# A Nanobody Against a STAS-Domain Protein

The target is a putative NTP-binding protein containing a STAS domain, from Chromatiaceae.

Target sequence: MTTDQPTPSADTLVYEGEMTIYSAAANFQRLKEVLDQRSPIHLDLSQVTEIDSAGLQLLLFAQSEADAHGLAFSIASVSETVDDMLNMLFLKRTFGVPTPAQPEAST

Starting nanobody, numbered sequentially along the chain: QVQLVESGGGLVQPGGRLRLSCAASGFTFPINYMQWYRQSPGTERELVAAINIRSGIADYGDSVKGRFTISRDNAKTTVYLEMNSLKPEDTATYYCSALNVAGRYWGRGTQVTVSS

A model of the two together, with the target as the first chain:
Amino acid sequence: MTTDQPTPSADTLVYEGEMTIYSAAANFQRLKEVLDQRSPIHLDLSQVTEIDSAGLQLLLFAQSEADAHGLAFSIASVSETVDDMLNMLFLKRTFGVPTPAQPEAST
Amino acid sequence: QVQLVESGGGLVQPGGRLRLSCAASGFTFPINYMQWYRQSPGTERELVAAINIRSGIADYGDSVKGRFTISRDNAKTTVYLEMNSLKPEDTATYYCSALNVAGRYWGRGTQVTVSS
């Protein structure tokens, strides 16, 4: 059975693979399209396998642009790689990222 | 001409208190986070505390938790580090750091010396 992962809302921006200097232009363009629609910024980073300072700058940019336009900003989930970076910089709690918790029990 | 200027360092006895300040100016983009780092000679720079400028939510390194408090005054574009129960191990140059969409910035540091 092809399982469909639960589909995020249409306004959830999902990043997969690299969030690095090598992918920065593509990552930025996707974010800009969401910002141009004046939609809330909801990020899913659970599939991000690699992140560097360019990826962090993208997250900071998303947060700042949402604030400037009065839009909601959230990070719905993060991979271990993103979690490790945010923890190392003391940004996880201050950035508002959810603690990696056990998945809610599915019924 | 981005500037971060630390002040408030000095010589203090063990168990003493100090309040460091970091005044920020010249930033074109809003600051998202401000942090305090410290470094003793021959060691790597240690992250001590961080604060989200908009929300005021803060976090601390284990070695200072319960003794140090980071706070901000957004009207003055300034963050503070209130240091209590100071120990000789807290002796270091303390650096202010700011993080925004353009990158990371550093101040010149202020010396804190805890000695009898």

Structures and outcomes alike are computed here: each verdict rests on a predicted interface, not on a measured affinity.

## Position 33 and its surroundings

Trial 1. The starting design is the first parent, meaning the best design so far. What happens when Y33W in CDR1 is combined with S55A and D59M in CDR2?

Result: the set is predicted to be strongly harmful, so the parent stays. In the parent, binder Y33 rests against target L60, L91 and T94 and hydrogen-bonds to Q63. S55 has no lasting contact, and D59 only grazes F90 and R93. The triple mutant has no reliable modelled placement. Tryptophan may simply be too bulky here, but its two companions could share the blame.

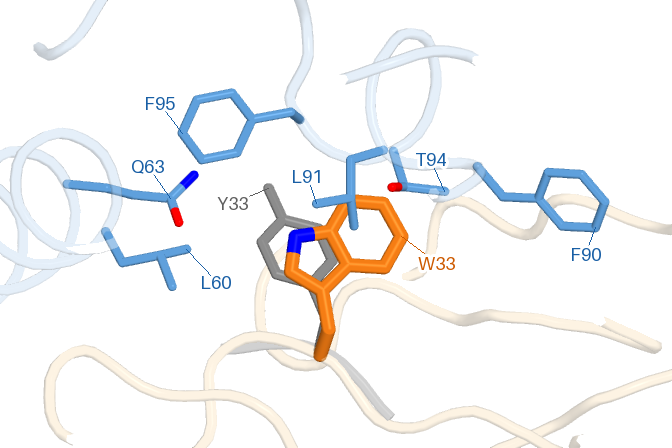
Y33W, with the variant laid onto the earlier design's pose, near target residues L60, Q63, F90, L91, T94 and F95; the old side chain is gray, the new one orange and the target's residues blue. The close-ups each come from a single predicted structure, whose polar contacts are dashed; the text follows the consensus of the predictions, so the two can differ.

Trial 2. What if position 33 takes a negative charge, Y33E, together with L99D and A102P in CDR3?

Result: binding is predicted to be badly impaired, and the parent is kept. Binder L99 sits on target L56 and L60 in the parent, while A102 lightly touches Q57. With the three mutations, the model settles on no dependable pose. A likely reason is that two acidic side chains suit the greasy surface of L56, L60 and L91 poorly.

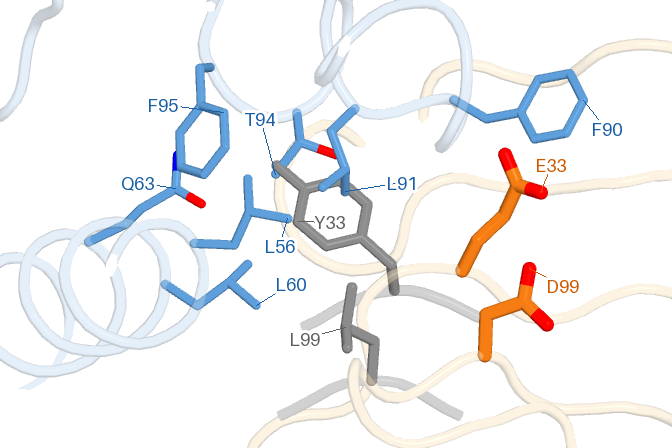
Y33E and L99D near target residues L56, L60, Q63, F90, L91, T94 and F95.

## The tips of CDR2 and CDR3

Trial 3. Can the loop tips change character, with S55L in CDR2 and V101P and R104Q in CDR3?

Result: the combination is predicted to improve binding, and it becomes the new parent. S55 touches nothing steadily, whereas L55 lies against target Q63 and D67. V101 offers a backbone hydrogen bond to Q57 and packs against L60 and F61; P101 instead pairs backbone to backbone with A54 and leans on A54 and Q57. Position 104 still just brushes L89. Elsewhere, binder N52 gains a hydrogen bond to Q63 and D59 packs against R93, while N32 loses its hydrogen bond to S64. The larger, greasier L55 probably adds buried surface, but the mutations arrive together and cannot be credited singly.

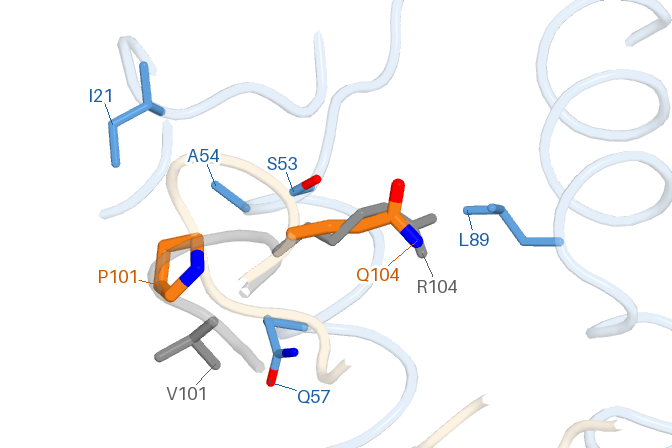
V101P and R104Q, with the old binder laid onto the new pose, near target residues I21, S53, A54, Q57 and L89.

## CDR1 beside CDR3

Trial 4. What do P30E and N32I in CDR1 do when N100S in CDR3 joins them?

Result: a large improvement in binding is predicted, and all three mutations carry forward. P30 has no steady partner, but E30 makes a hydrogen bond to target Q57 through its own backbone, not its acidic side chain. Position 32 stays packed on L60, and position 100 keeps its faint contacts around S53 and Q57. The backbone hydrogen bond from L99 to Q57 disappears. Isoleucine plausibly suits greasy L60 better than polar asparagine does, though no single mutation is isolated.

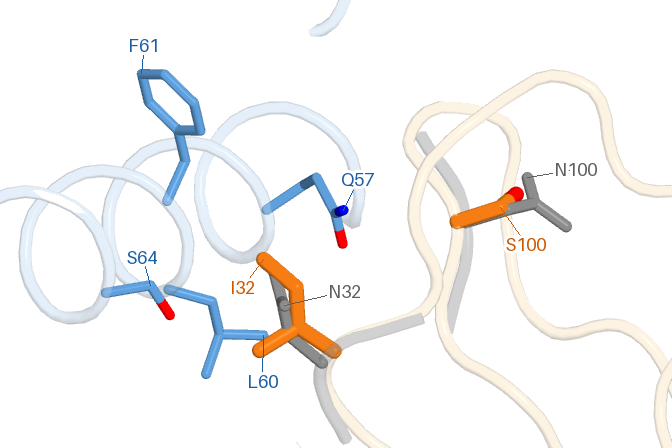
N32I and N100S near target residues Q57, L60, F61 and S64.

Trial 5. How does the parent respond to E30L and Y33A in CDR1 with D59Q in CDR2?

Result: this set is predicted to be severely harmful and is dropped. Binder Y33 now packs against target L60 and L91, and its side chain hydrogen-bonds to the backbone of L89 and F90. D59 packs against F90 and R93. The mutant yields no trustworthy pose. Alanine is much smaller than tyrosine, so it probably leaves L60 and L91 poorly covered; the other two mutations may also contribute.

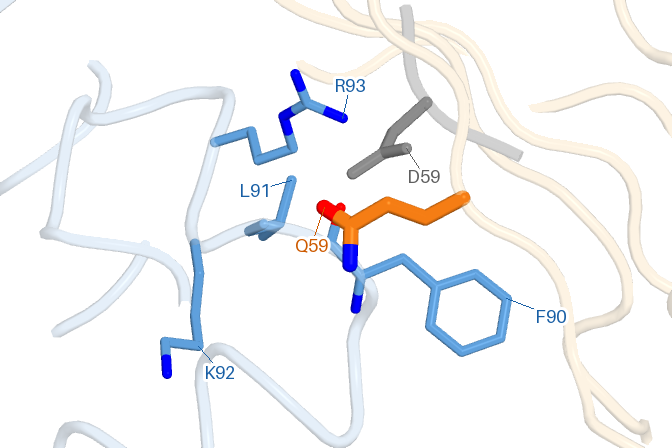
D59Q near target residues F90, L91, K92 and R93.

Trial 6. Is there room for I32V in CDR1 and P101K in CDR3?

Result: binding is predicted to suffer greatly, so the parent remains. I32 packs on target L60, while P101 holds its backbone pairing with A54 and rests on A54 and Q57. No firm placement survives the change. Valine is smaller than isoleucine and may cover L60 less well, but the pair cannot show which mutation matters more.

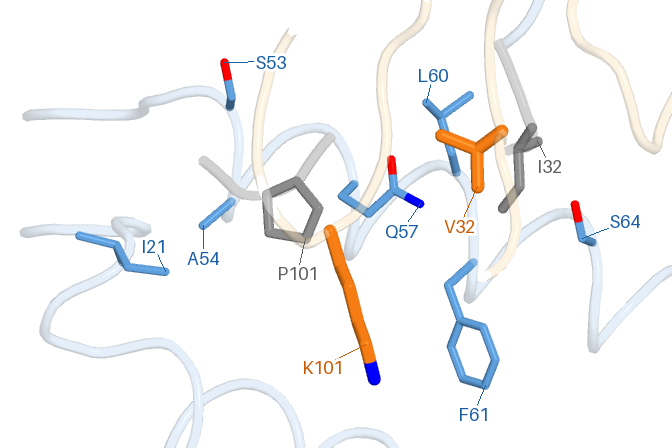
P101K and I32V, with the variant laid onto the earlier design's pose, near target residues I21, S53, A54, Q57, L60, F61 and S64.

## CDR2 and its neighbours

Trial 7. What follows from R54H in CDR2 and A102S in CDR3?

Result: the pair is predicted to be helpful, and it is adopted as the parent. R54 packs against target S64; H54 keeps that packing and adds a hydrogen bond to the same residue. Position 102 touches S53 only faintly before and after. The new hydrogen bond is the likelier source of the gain, although the two mutations are not separated.

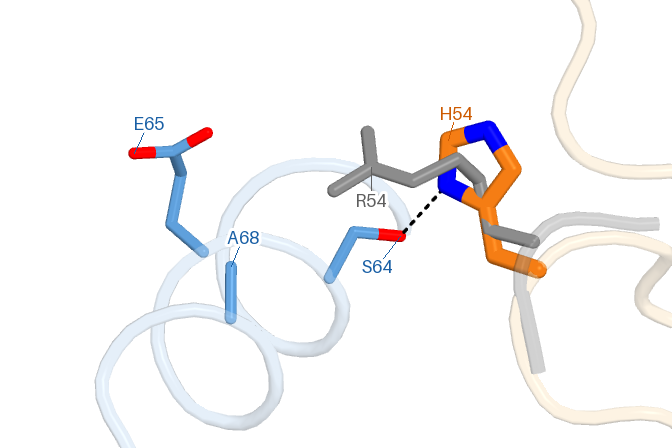
R54H near target residues S64, E65 and A68.

Trial 8. Does Y33 need its hydroxyl? Y33F in CDR1 is tried with P101Y in CDR3.

Result: the double mutant is predicted to be very harmful and is not kept. In the parent, Y33 packs on target L60 and L91 and bonds to the backbone of L89 and F90, while P101 pairs with the backbone of A54 and packs on Q57. The mutant has no convincing pose. Tyrosine is far larger than proline and may crowd position 101, but this pair alone cannot answer the hydroxyl question.

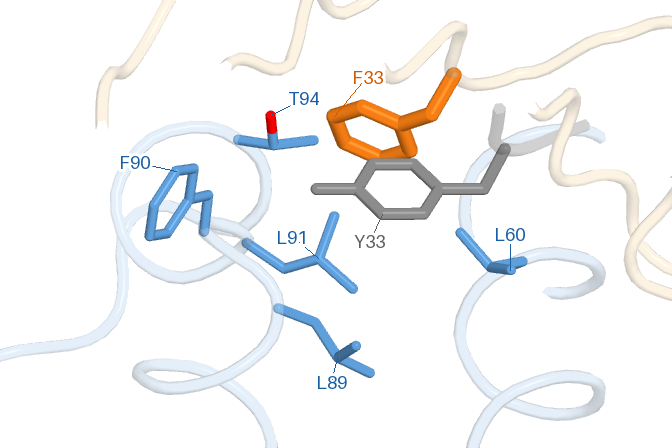
Y33F near target residues L60, L89, F90, L91 and T94.

Trial 9. What becomes of the interface with I32N in CDR1 and I57Y and D59M in CDR2?

Result: a heavy loss of binding is predicted, and the parent is unchanged. It has I32 on target L60, I57 against R93 and T94, and D59 against F90 and R93. The model cannot place the triple mutant with confidence. One plausible cost is the loss of D59's negative charge beside positively charged R93, with the other mutations equally open to suspicion.

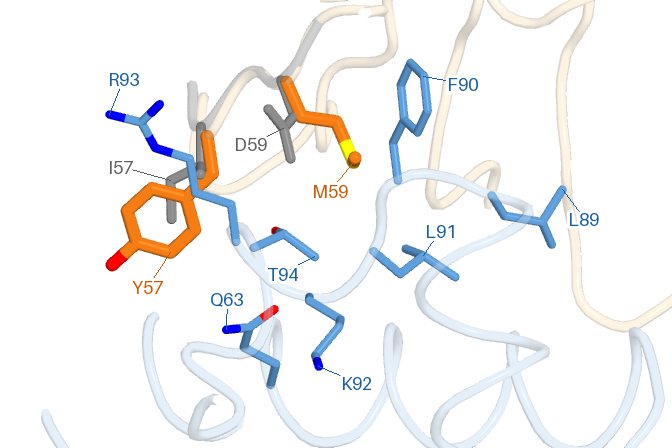
D59M and I57Y, with the variant laid onto the earlier design's pose, near target residues Q63, L89, F90, L91, K92, R93 and T94.

Trial 10. Can three loops change together, through E30N in CDR1, A58E in CDR2 and L99T in CDR3?

Result: they are predicted to impair binding severely, and none is carried on. In the parent, E30 and A58 make only slight contact, with target Q57 and R93 respectively, while L99 packs on L56. The mutant's position is left unresolved. Threonine is smaller and more polar than leucine, which probably suits L56 less well, though the share of each mutation is unknown.

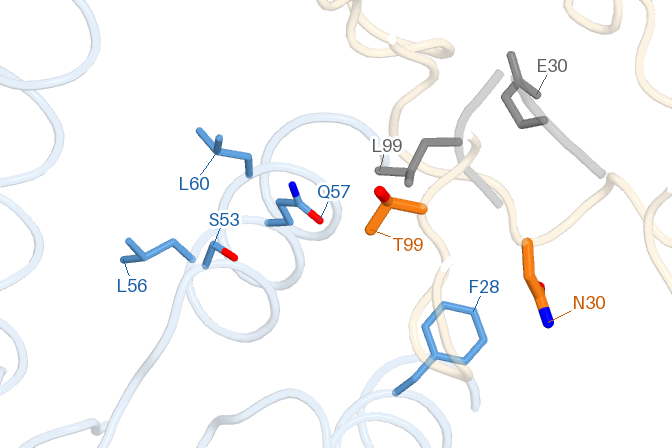
L99T and E30N near target residues F28, S53, L56, Q57 and L60.

## CDR1 against the helix

Trial 11. Is one greasy side chain as good as another? I32L in CDR1 is paired with G103R in CDR3.

Result: the pair is predicted to be harmful, plainly but less drastically than the sets in trials 9 and 10, and the parent holds. L32 still packs on target L60 and also reaches F61. Position 103 continues to skim S53, and S100 even gains a backbone hydrogen bond to S53. These contacts do not explain the decline.

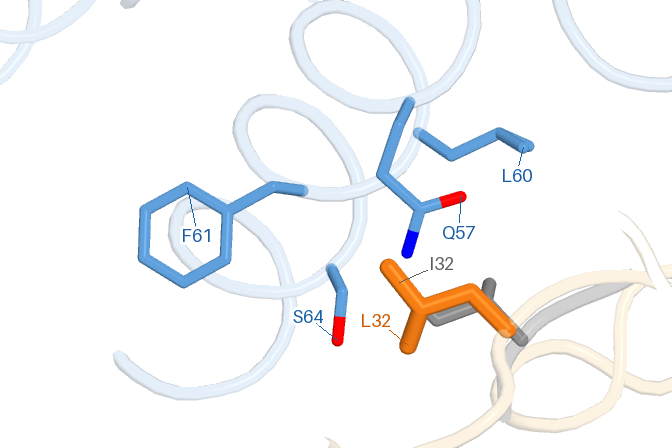
I32L near target residues Q57, L60, F61 and S64.

Trial 12. What if CDR1 takes Y33T while CDR2 takes N52Y and I57V?

Result: binding is predicted to drop sharply, so the parent stays. The binder also settles in a different pose. T33 hydrogen-bonds to target Q57 instead of covering L60 and L91. Y52 gives up N52's hydrogen bond to T94 and packs around I21, S53, A54 and Q57, while V57 exchanges R93 and T94 for a glancing touch on S53. Losing the aromatic ring at position 33 may help to unseat the original arrangement.

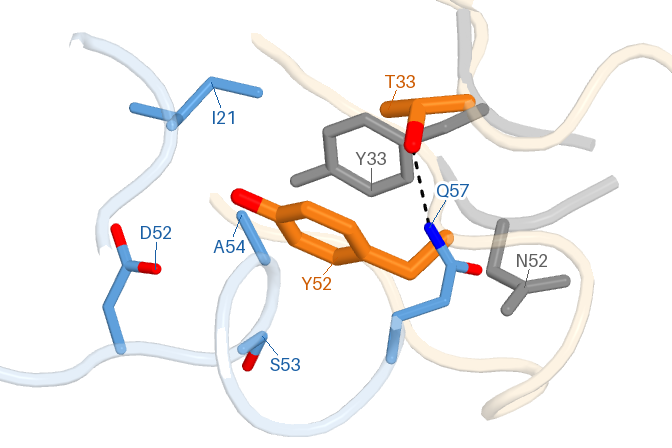
N52Y and Y33T, with the old binder laid onto the new pose, near target residues I21, D52, S53, A54 and Q57.

Trial 13. Do E30P and I32N in CDR1, with S102A in CDR3, leave the interface intact?

Result: they are predicted to be strongly harmful, and the parent is retained. P30 and A102 lose the light contacts that E30 and S102 make with target Q57 and S53. N32 still packs on L60, but H54 loses its hydrogen bond to S64. Polar asparagine is probably a weaker match for L60, though the contacts account for only part of so large a drop.

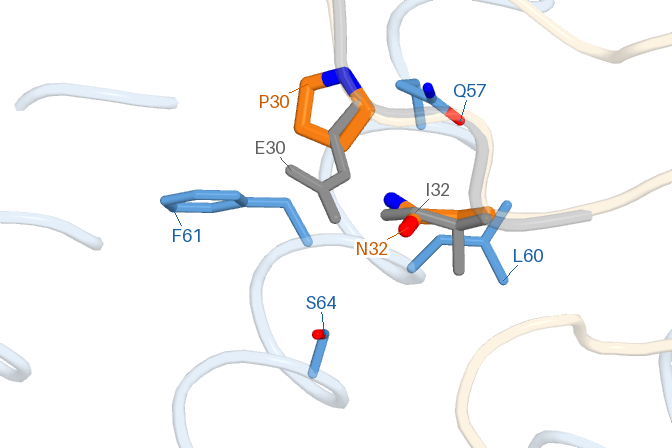
I32N and E30P near target residues Q57, L60, F61 and S64.

## Position 33 with different partners

Trial 14. How does Y33F fare beside H54R in CDR2 and P101V in CDR3?

Result: the trio is predicted to be highly damaging and goes no further. H54R and P101V restore residues from earlier parents. At stake are H54's hydrogen bond to target S64, P101's pairing with A54, and Y33's contacts with L60, L91 and the backbone of L89 and F90. The model finds no secure pose. Loss of the H54 bond may contribute, but the trio does not isolate it.

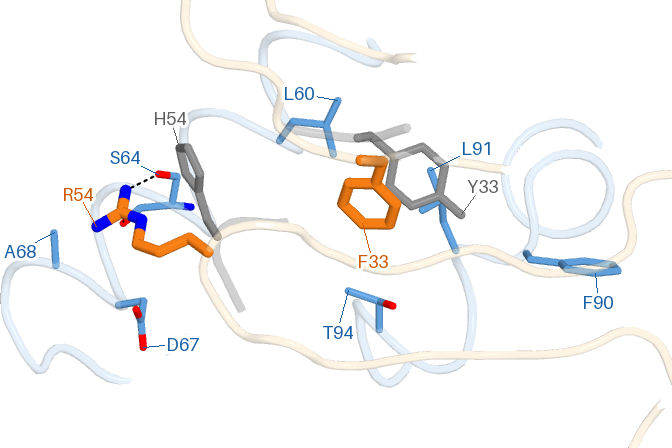
Y33F and H54R near target residues L60, S64, D67, A68, F90, L91 and T94.

Trial 15. And if Y33F comes with L55Y in CDR2 and S102A in CDR3?

Result: a severe loss is predicted, leaving the parent in place. L55 packs on target Q63 and D67 in the parent, and S102 makes slight contact with S53. No believable placement emerges for the mutant. Tyrosine may be too large for the spot that leucine fills, though that remains a guess while three mutations change together.

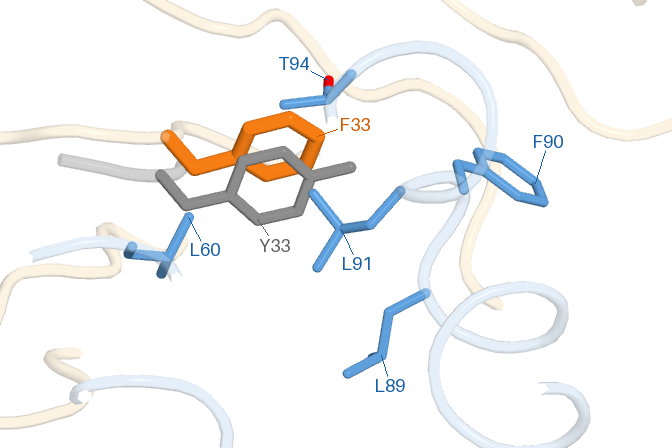
Y33F near target residues L60, L89, F90, L91 and T94.

Trial 16. What does Y33F do when its only companion is S102I in CDR3?

Result: the pair is predicted to be harmless, with binding about the same, so the parent is not replaced. F33 loses the hydrogen bonds to the backbone of target L89 and F90, yet it packs on L60, F90, L91 and T94. I102 makes only light contact, with I21 and S53. The ring's wider packing probably offsets the lost bonds. This also makes Y33F a less likely main culprit in trials 8, 14 and 15, where its companions differ.

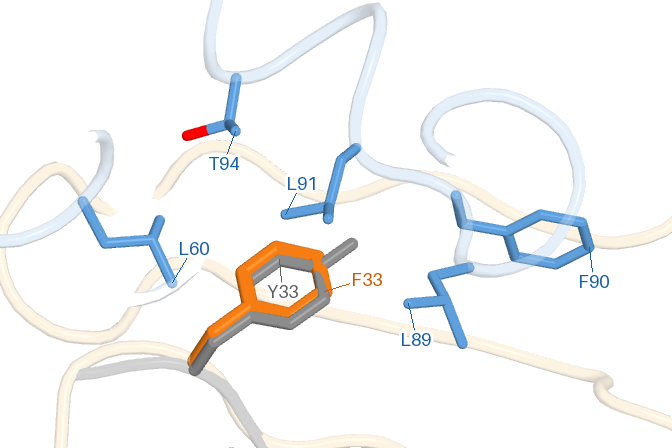
Y33F near target residues L60, L89, F90, L91 and T94.

## The assembled interface

The best design overall is the parent set in trial 7. It carries P30E, N32I, R54H, S55L, N100S, V101P, A102S and R104Q, and its predicted binding is far better than the start's.

Final sequence: QVQLVESGGGLVQPGGRLRLSCAASGFTFEIIYMQWYRQSPGTERELVAAINIHLGIADYGDSVKGRFTISRDNAKTTVYLEMNSLKPEDTATYYCSALSPSGQYWGRGTQVTVSS

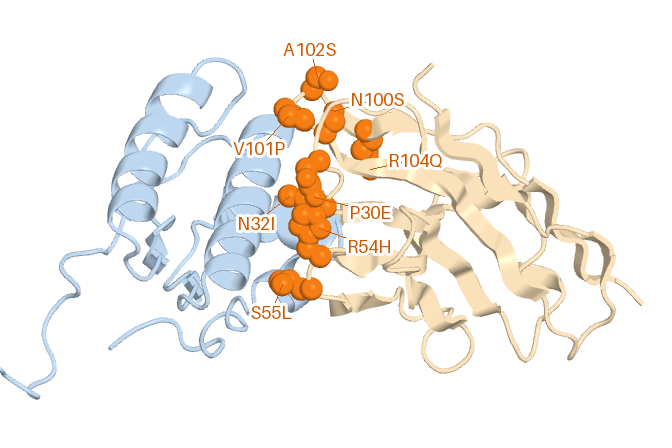
The whole final complex, with the target pale blue, the binder pale orange, and the side chains that differ from the start as orange spheres.

## What this target wants from a binder

The predictions favor a greasy, aromatic centre. At binder position 33, a tyrosine or phenylalanine ring covers target L60 and L91; the hydroxyl seems dispensable. Sets with glutamate, alanine, threonine or tryptophan there all fare badly, though always with companions.

Around that ring, the predictions favor isoleucine at 32 against L60 and leucine at 99 against L56. Greasiness alone is no guarantee at 32, since the sets with valine and leucine also lose. Acidic or small polar replacements at 99 look unwise.

In CDR2, leucine at 55 suits Q63 and D67, and histidine at 54 can hydrogen-bond to S64. Isoleucine at 57 packs on R93 and T94. Aspartate at 59 fits beside positively charged R93, and every set that removes its charge loses. In CDR3, proline at 101 accompanies a backbone pairing with A54, while sets with lysine, tyrosine or valine there do poorly.

Most of these lessons come from mutations made together, so they are leads rather than proofs. The safest course the predictions suggest is to keep the ring at 33 and its greasy neighbours, avoid placing charge against L56, L60 and L91, and test other changes one at a time. Whether any of these designs really binds remains unknown.